# Reading a small helical binder on a DsrE family protein, change by change

The surface at stake here is a largely acidic face of a DsrE family protein from Pseudomonadota, where aspartates and glutamates on helices and loops surround a patch of lysine and glutamines. The binder is a 77-residue helical miniprotein, and its side of the contact is rich in arginine and lysine. Nobody has made or tested any of these binders: structures and outcomes alike are computed, and the binding effects are predictions.

Target sequence: MFRQSILNRVSSLCAAFMLAASASAPTLAAEGYDKQKVVYHLNEYGPQKQTAVLRNVQNHLNAVGADNIELAVVMHGNGLSLLLYPDSLSETKMKEANADDQMQARIAGLKQQGVAFKICANTLKGRNVEMDDLYDADDADIVPSGVAEIAKLQAQGYTYLKP

Starting binder: SAAERRRKRLRQILAQMLMLIEKIKSDPLSDRQKERALKQILRLYRKHLKLAKKGDDEDFGAETMEYIREQIEKMAQ

Computed backbone of the complex, before any changes:
Amino acid sequence: MFRQSILNRVSSLCAAFMLAASASAPTLAAEGYDKQKVVYHLNEYGPQKQTAVLRNVQNHLNAVGADNIELAVVMHGNGLSLLLYPDSLSETKMKEANADDQMQARIAGLKQQGVAFKICANTLKGRNVEMDDLYDADDADIVPSGVAEIAKLQAQGYTYLKP
Amino acid sequence: SAAERRRKRLRQILAQMLMLIEKIKSDPLSDRQKERALKQILRLYRKHLKLAKKGDDEDFGAETMEYIREQIEKMAQ
Repeated sequence: MFRQSILNRVSSLCAAFMLAASASAPTLAAEGYDKQKVVYHLNEYGPQKQTAVLRNVQNHLNAVGADNIELAVVMHGNGLSLLLYPDSLSETKMKEANADDQMQARIAGLKQQGVAFKICANTLKGRNVEMDDLYDADDADIVPSGVAEIAKLQAQGYTYLKP
Repeated sequence: SAAERRRKRLRQILAQMLMLIEKIKSDPLSDRQKERALKQILRLYRKHLKLAKKGDDEDFGAETMEYIREQIEKMAQ
């Protein structure tokens, strides 16, 4: 007797919720994207280019929902400059060190939203970069090879992006 | 110098952990966001200890580190 009444109340609640959603501006979740897995390939110098990439990442999180996306940024070659402290530049073979206070804040904000930043070990060795030279780097962030990690992630169903 | 850069990093790590603690306390975060923030605080805490030990700076910010440890324990309960 009460089981049928409960089912009717749940159905009415779902219908009321859908009508309420219709009475307001449509949400991106109703017309937006399914869950995504993406890898951003970052291998270039240029703090303006790098800032634009991180803005693309933020826009991507906003459109899909931070809890509805697996997003990794893989850095190798010149792209490691994103994390390099400016006052460590002369200790390395890098030509740029772009992790000033503003860039650090951008990275921290993206990490708080679940973005993984992956570091190429071959770049560390080849460019004479130590972990202490890098903003907020941990041993768990290191991958053996940046390009191999991108291939591995794509084999796991990640979509490749290089803006 | 290397010592000056190291101490600057130690100060920055402390400031970042304090900011994350305040965010957990005051912002309307989801359970996943709180878990992510706590994991980040633990990463930074380990990084501070490792960096301070490397430079024989283990007393650097010791009072702040004790406060942070207490906050981590409270948030893990």

In the starting model, binder helix 1 brings R5, K8 and R9 to the target's D87, with E91 and Y85 close by. Helix 2 does much of the rest: R32 and R36 meet D67, Q40 and R43 meet D136, and K54 pairs with D132. Each mutant below is compared with the parent, meaning the best design so far.

## 1. L20K

L20 sits on binder helix 1 and makes only slight contact with the target's Q112. The change swaps a greasy side chain for a charged one.

Once L20K is introduced, the binder becomes a much weaker one, by prediction, and the parent stays. The model no longer settles on a dependable arrangement, so K20's contacts can't be read. A likely reason is that a charge is a poor stand-in for a hydrophobic side chain here.

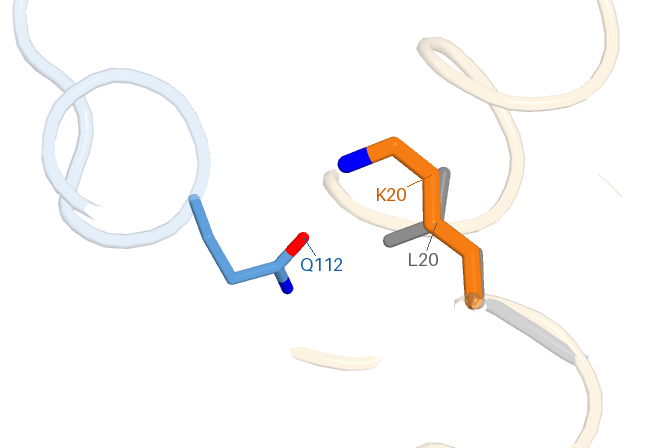
L20K laid onto the earlier design's pose, with the old side chain gray, the new one orange and the target's Q112 blue. In every panel, a dashed line is a polar contact in that particular model; some don't hold up in repeat predictions, and the text doesn't count them.

## 2. R32T and A37P

Both changes are on helix 2. R32 lies against the target's D67 and hydrogen-bonds to its backbone; A37 has no steady contact with the target.

For the R32T, A37P variant, the predicted strength of binding shrinks, so the parent is kept. T32 and P37 both lack steady contacts, and the binder shifts. Q40 loses D136, R43 loses D141 and K47 loses the backbone of L134. Losing a positive charge beside D67 and putting proline inside a helix could each contribute; the pair can't be separated.

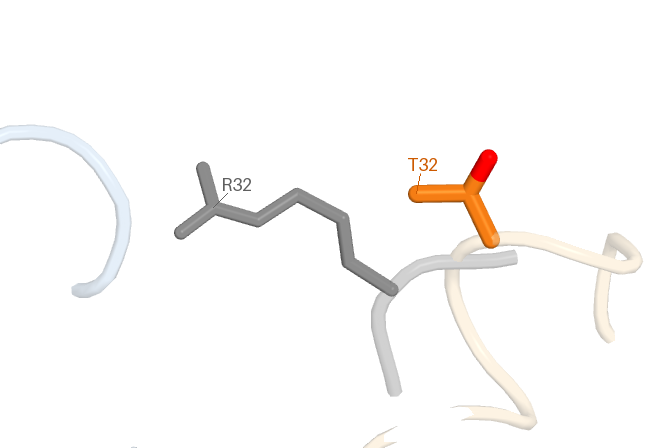
R32T, with the old binder laid onto the new pose; no target residue is close enough to be drawn.

## 3. R5Q and R11A

R5, on helix 1, packs against the target's D87 and E91. R11, further along that helix, has no steady target contact. Both changes remove a positive charge.

The R5Q, R11A variant is predicted to engage the target far less strongly than the parent does, and the parent carries on. No trustworthy pose emerges to show what Q5 does. Glutamine is polar but neutral, so it probably suits an acidic pair less well than arginine, though R11A may share the blame.

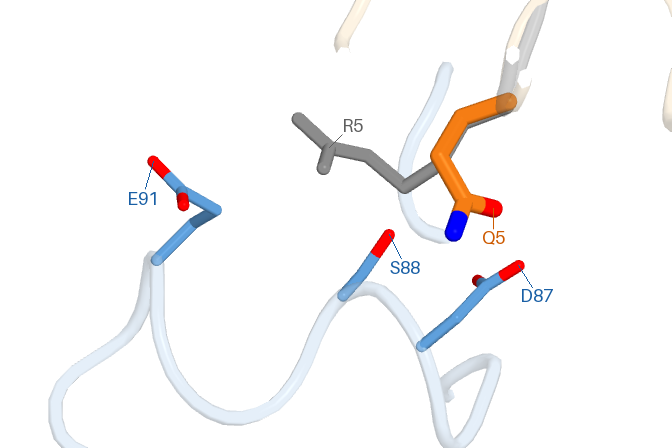
R5Q laid onto the earlier design's pose, with the target's D87, S88 and E91 in blue.

## 4. R32N and L44P

R32 is again the residue at the target's D67. L44, also on helix 2, only grazes D136.

Once R32N and L44P are introduced, the binder becomes, by prediction, far weaker, and the parent is unchanged. The placement is too uncertain to assign new contacts. Proline in the middle of a helix is a plausible culprit, as is the lost charge at position 32, and this mutant can't tell them apart.

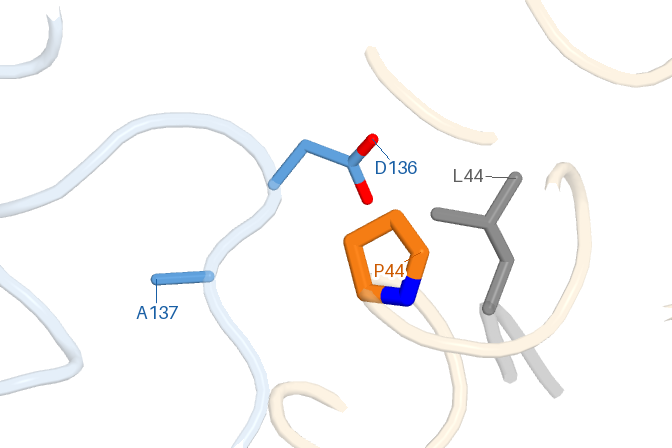
L44P laid onto the earlier design's pose, with the target's D136 and A137 in blue.

## 5. A37H

This mutant changes A37 alone, replacing a small side chain that has no steady target contact with a larger, polar ring. The target's Q112 is nearby.

For the A37H variant, the expected strength of binding shrinks, and the parent remains in place. The pose is not reliable enough to say where H37 points, and the contacts don't explain the loss.

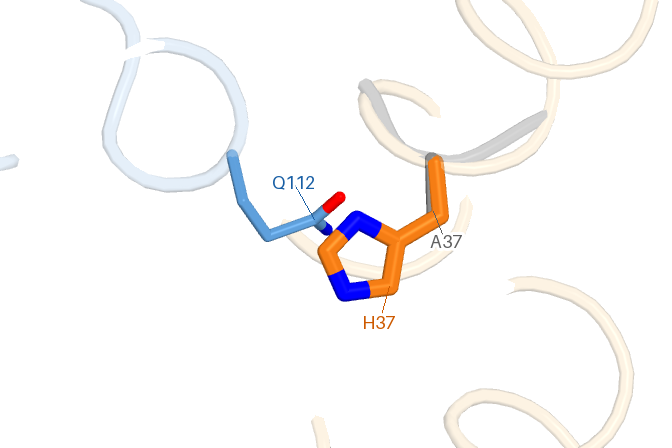
A37H laid onto the earlier design's pose, with the target's Q112 in blue.

## 6. Q40K and L44A

Q40 on helix 2 hydrogen-bonds to the target's D136, which L44 also touches lightly. One change adds a positive charge; the other trims a hydrophobic side chain.

The Q40K, L44A variant is modelled as engaging the target far less strongly than the parent does, so the parent stays. Its contacts can't be read with confidence. Lysine might have paired with D136, but the target's K111 is also near and would repel it; the smaller side chain at 44 may matter too.

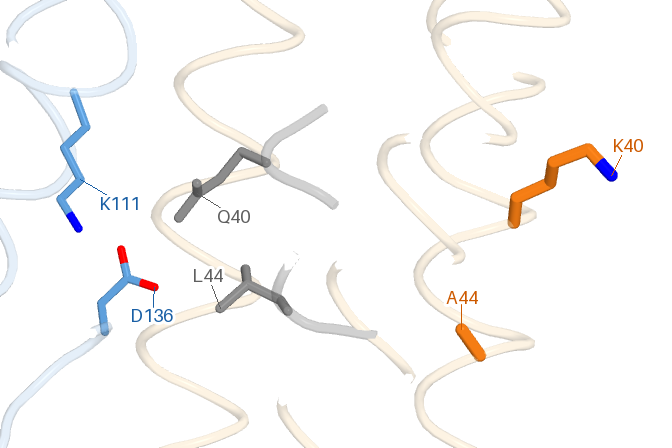
Q40K and L44A laid onto the earlier design's pose, with the target's K111 and D136 in blue.

## 7. R5I and R32H

Here two arginines on different helices change together: R5, against the target's D87 and E91, and R32, at D67.

Once R5I and R32H are introduced, the binder becomes a far weaker binder in the predictions, and the parent holds. Neither new side chain can be placed dependably. Isoleucine carries no charge and histidine is at most partly charged, so both probably answer the target's acids poorly.

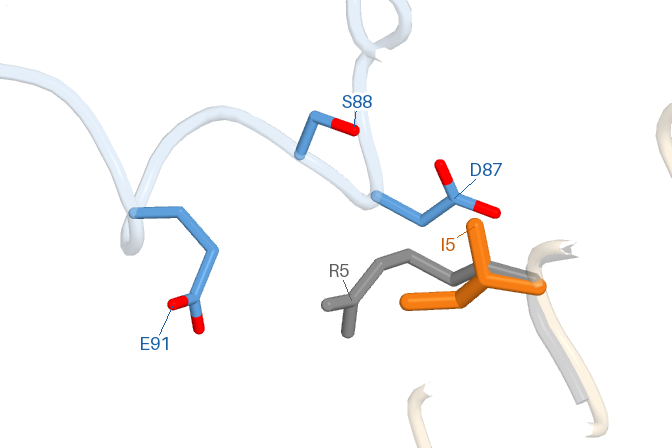
R5I laid onto the earlier design's pose, with the target's D87, S88 and E91 in blue.

## 8. L44I and R46H

L44 brushes the target's D136, and R46, two residues on, brushes D138. The first change is a subtle reshaping; the second gives up most of a positive charge.

For the L44I, R46H variant, the computed strength of binding shrinks, and the parent is retained. I44 now packs on D136, while H46 has no steady contact. R43 takes up D136 and D138 but gives up D141, R36 gains packing on Q112, and K50 loses D139. The lost charge pairs may outweigh the gains.

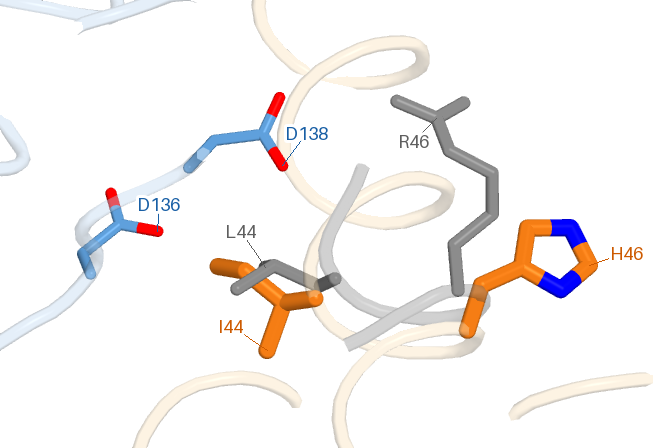
L44I and R46H, with the target's D136 and D138 in blue.

## 9. K23Y

K23, near the end of helix 1, packs on the target's Q112. Tyrosine replaces its flexible charged chain with an aromatic ring.

The K23Y variant is predicted to engage the target about as strongly as the parent does, so the parent is not replaced. Y23 only skims Q112, the binder shifts a little, and R43 gains packing on D138. K23 had no acidic partner to lose, which may be why the change costs so little.

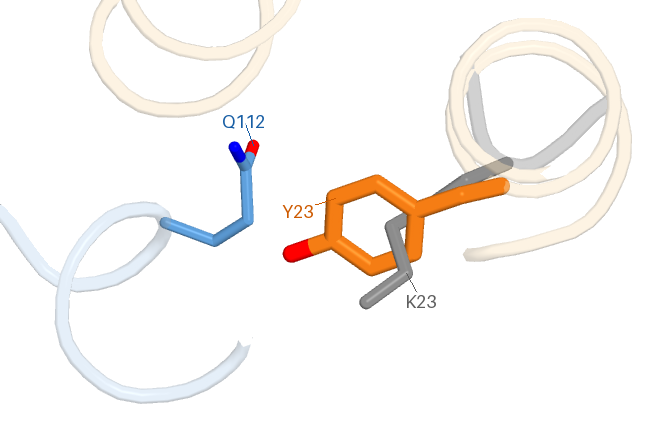
K23Y, with the target's Q112 in blue.

## 10. R36K

R36 sits mid-helix 2, pairing with the target's D67 and packing on Q113 and G114. Lysine keeps the charge but not arginine's broad, flat end.

Once R36K is introduced, the binder becomes a weaker binder, by prediction, and the parent stays. K36 makes no steady contact and the pose shifts. R43 trades D141 for D138, and K47 loses the backbone of L134. Charge alone seems insufficient here; arginine's larger head group can pair and pack at once.

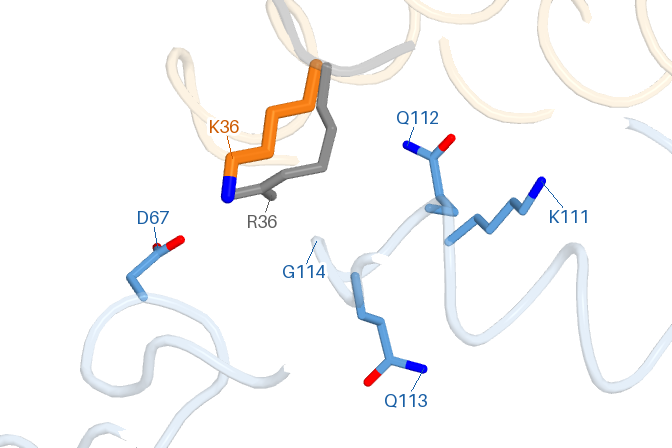
R36K, with the target's D67, K111, Q112, Q113 and G114 in blue.

## 11. I41L

I41 is on helix 2 but has no steady target contact. The change keeps the size and greasiness and alters only the branching.

For the I41L variant, the predicted strength of binding grows, and this mutant becomes the parent. L41 still doesn't touch the target. R43 gains a salt bridge with D138, while Q16 loses Y135 and K47 loses the backbone of L134. That mixed balance doesn't explain the improvement.

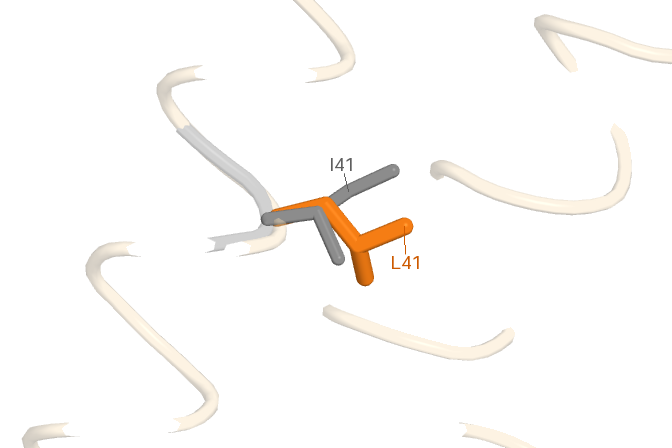
I41L; no target residue is close enough to be drawn.

## 12. A2K and R7K

Both positions are on helix 1, and neither A2 nor R7 has a steady target contact. One change adds a positive charge; the other swaps one positive residue for another.

The A2K, R7K variant is predicted to engage the target more strongly than the parent did, and it takes over as the parent. K2 forms a salt bridge with the target's E130, K7 stays out of contact, and K47 regains the backbone of L134. The new charge pair is a reasonable explanation, though this mutant alone doesn't isolate it.

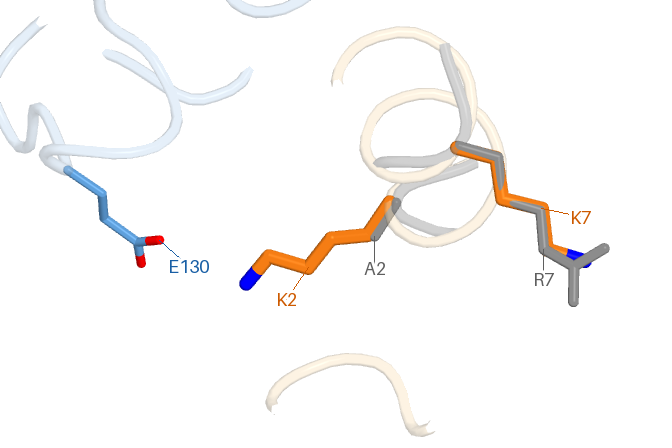
A2K and R7K, with the old binder laid onto the new pose and the target's E130 in blue.

## 13. E73K

E73, on binder helix 3, forms a salt bridge with the target's own R9. Lysine reverses its charge.

Once E73K is introduced, the binder becomes neither tighter nor weaker to any clear degree, by prediction, and the parent stays. K73 has no steady contact and the pose shifts. Lysine can't pair with an arginine, so the bridge goes, but it seems to have contributed little.

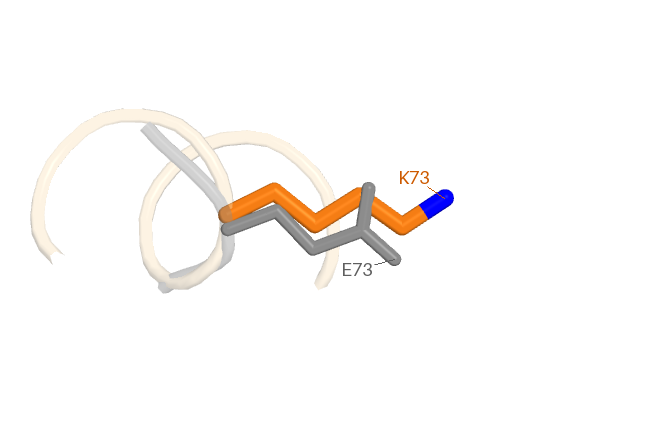
E73K, with the old binder laid onto the new pose; no target residue is close enough to be drawn.

## 14. A37K and Q40Y

Helix 2 changes twice. A37 just grazes the target's Q112 in this parent, and Q40 hydrogen-bonds to D136.

For the A37K, Q40Y variant, the modelled strength of binding grows, and the mutant becomes the parent. K37 packs on and hydrogen-bonds to Q112. Y40 packs across A108, K111, Q112 and D136 and hydrogen-bonds to Y135 and D136. R36 gains the backbone of Q113 but loses G114, K54 packs on D132, and R43 loses D138. Tyrosine's ring and hydroxyl probably suit this mixed patch, but the two changes share the credit.

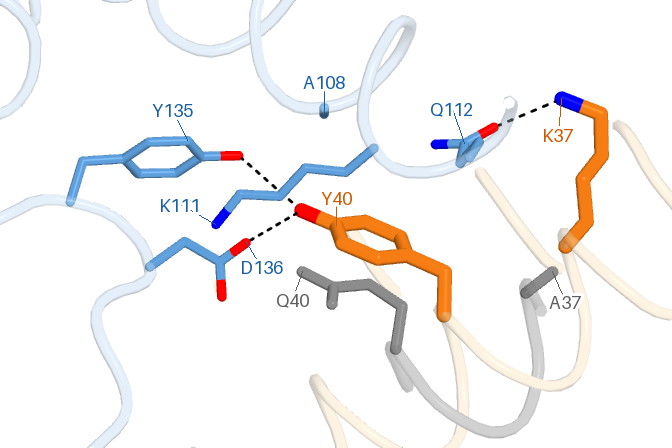
Q40Y and A37K, with the target's A108, K111, Q112, Y135 and D136 in blue.

## 15. K2N

K2, which came in with mutant 12, pairs with the target's E130. Asparagine is shorter and neutral.

The K2N variant is predicted to engage the target far less strongly than the parent does, so K2 stays. The pose is too unsure to show N2's contacts. Asparagine can't form a salt bridge with E130, which fits the loss.

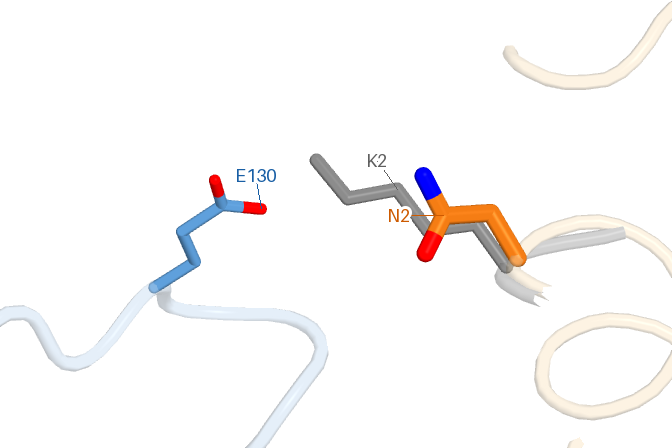
K2N laid onto the earlier design's pose, with the target's E130 in blue.

## 16. D31P

D31 lies near the start of helix 2, without steady target contact. The change brings in proline, a residue that helices tolerate better at their beginning than in their middle.

Once D31P is introduced, the binder becomes neither a tighter nor a weaker one, as far as the prediction can tell, and the parent is kept. P31 doesn't touch the target either, and its place near the helix start may explain why it does little harm.

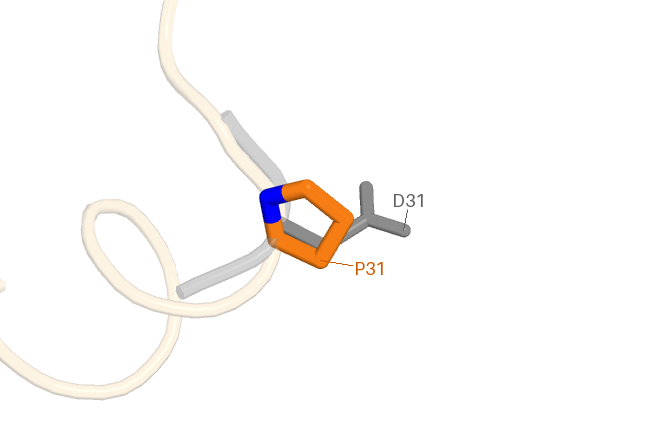
D31P; no target residue is close enough to be drawn.

## 17. R32G and L42K

R32 now both packs on and forms a salt bridge with the target's D67. L42, also on helix 2, has no steady target contact.

For the R32G, L42K variant, the predicted strength of binding shrinks, and the parent stays. G32 and K42 make no steady contacts, though L20 gains packing on Q112. Glycine has no side chain with which to meet D67, a likely part of the loss; L42K may add to it.

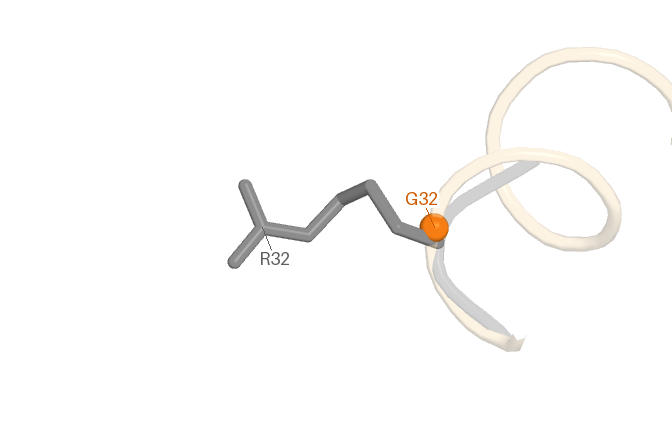
R32G, with the old binder laid onto the new pose; no target residue is close enough to be drawn.

## 18. L20Q and E35V

L20 still only skims the target's Q112, and E35 on helix 2 has no steady contact. One change makes a greasy position polar; the other makes an acidic position greasy.

The L20Q, E35V variant is expected to engage the target far less strongly than the parent does, and the parent stands. Yet Q20 hydrogen-bonds to Q112, and V35 packs on F17, M18 and A21, while Y40 loses its packing on D136. That one loss hardly explains so large a drop.

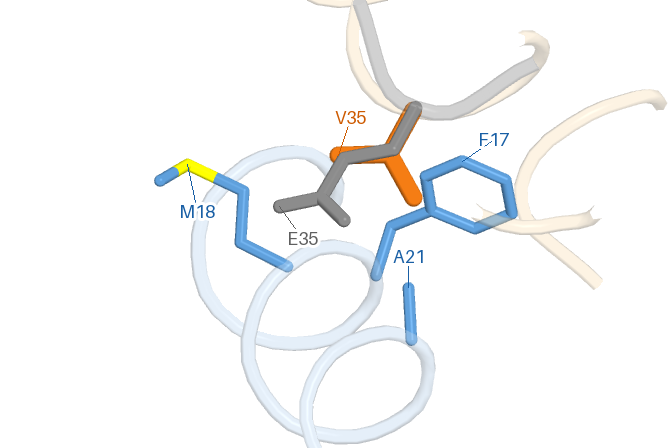
E35V, with the target's F17, M18 and A21 in blue.

## The best design and what this target wants

The overall best is the A37K, Q40Y mutant, which also carries I41L, A2K and R7K. It is predicted to bind far more strongly than the starting design.

Final binder: SKAERRKKRLRQILAQMLMLIEKIKSDPLSDRQKERKLKYLLRLYRKHLKLAKKGDDEDFGAETMEYIREQIEKMAQ

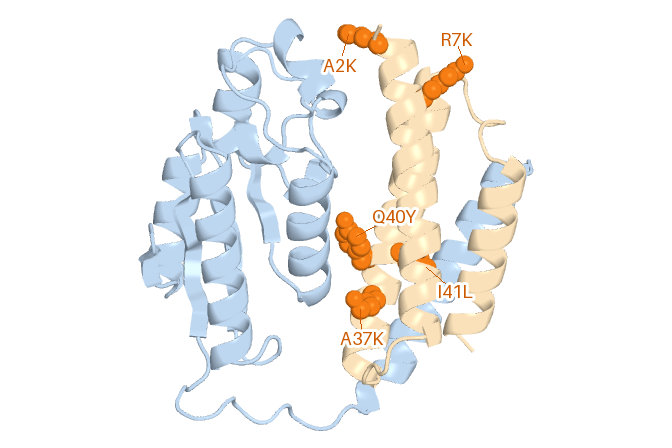
The whole final complex, with the target pale blue, the binder pale orange and the side chains that differ from the start as orange spheres.

The predictions favor a positively charged binder face against this acidic surface, with each charge near a partner. On helix 1, K2 faces E130, and R5, K8 and R9 gather at D87. Position 2 has the clearest support, since K2N alone is costly. Both mutants that replace R5 also lose, but always alongside another change.

On helix 2, they favor arginine at 32 and 36, both at D67. Threonine, asparagine, histidine and glycine at 32 all come in losing pairs, while R36K loses alone, so lysine is not an equal substitute at 36. Lysine at 37 and tyrosine at 40 look good together around Q112 and D136, but their separate shares are unknown. R43, at D136 and D141, and K54, at D132, look useful in the model but were never varied.

What to avoid is a charge at position 20, where L20K loses heavily on its own; glutamine there also loses, though paired. Proline within helix 2 is suspect, again only from paired changes, whereas D31P near its start is tolerated. Positions 23 and 73 seem forgiving to the changes tried. I41L is a reminder that a residue can help without touching the target, for reasons the contacts don't reveal.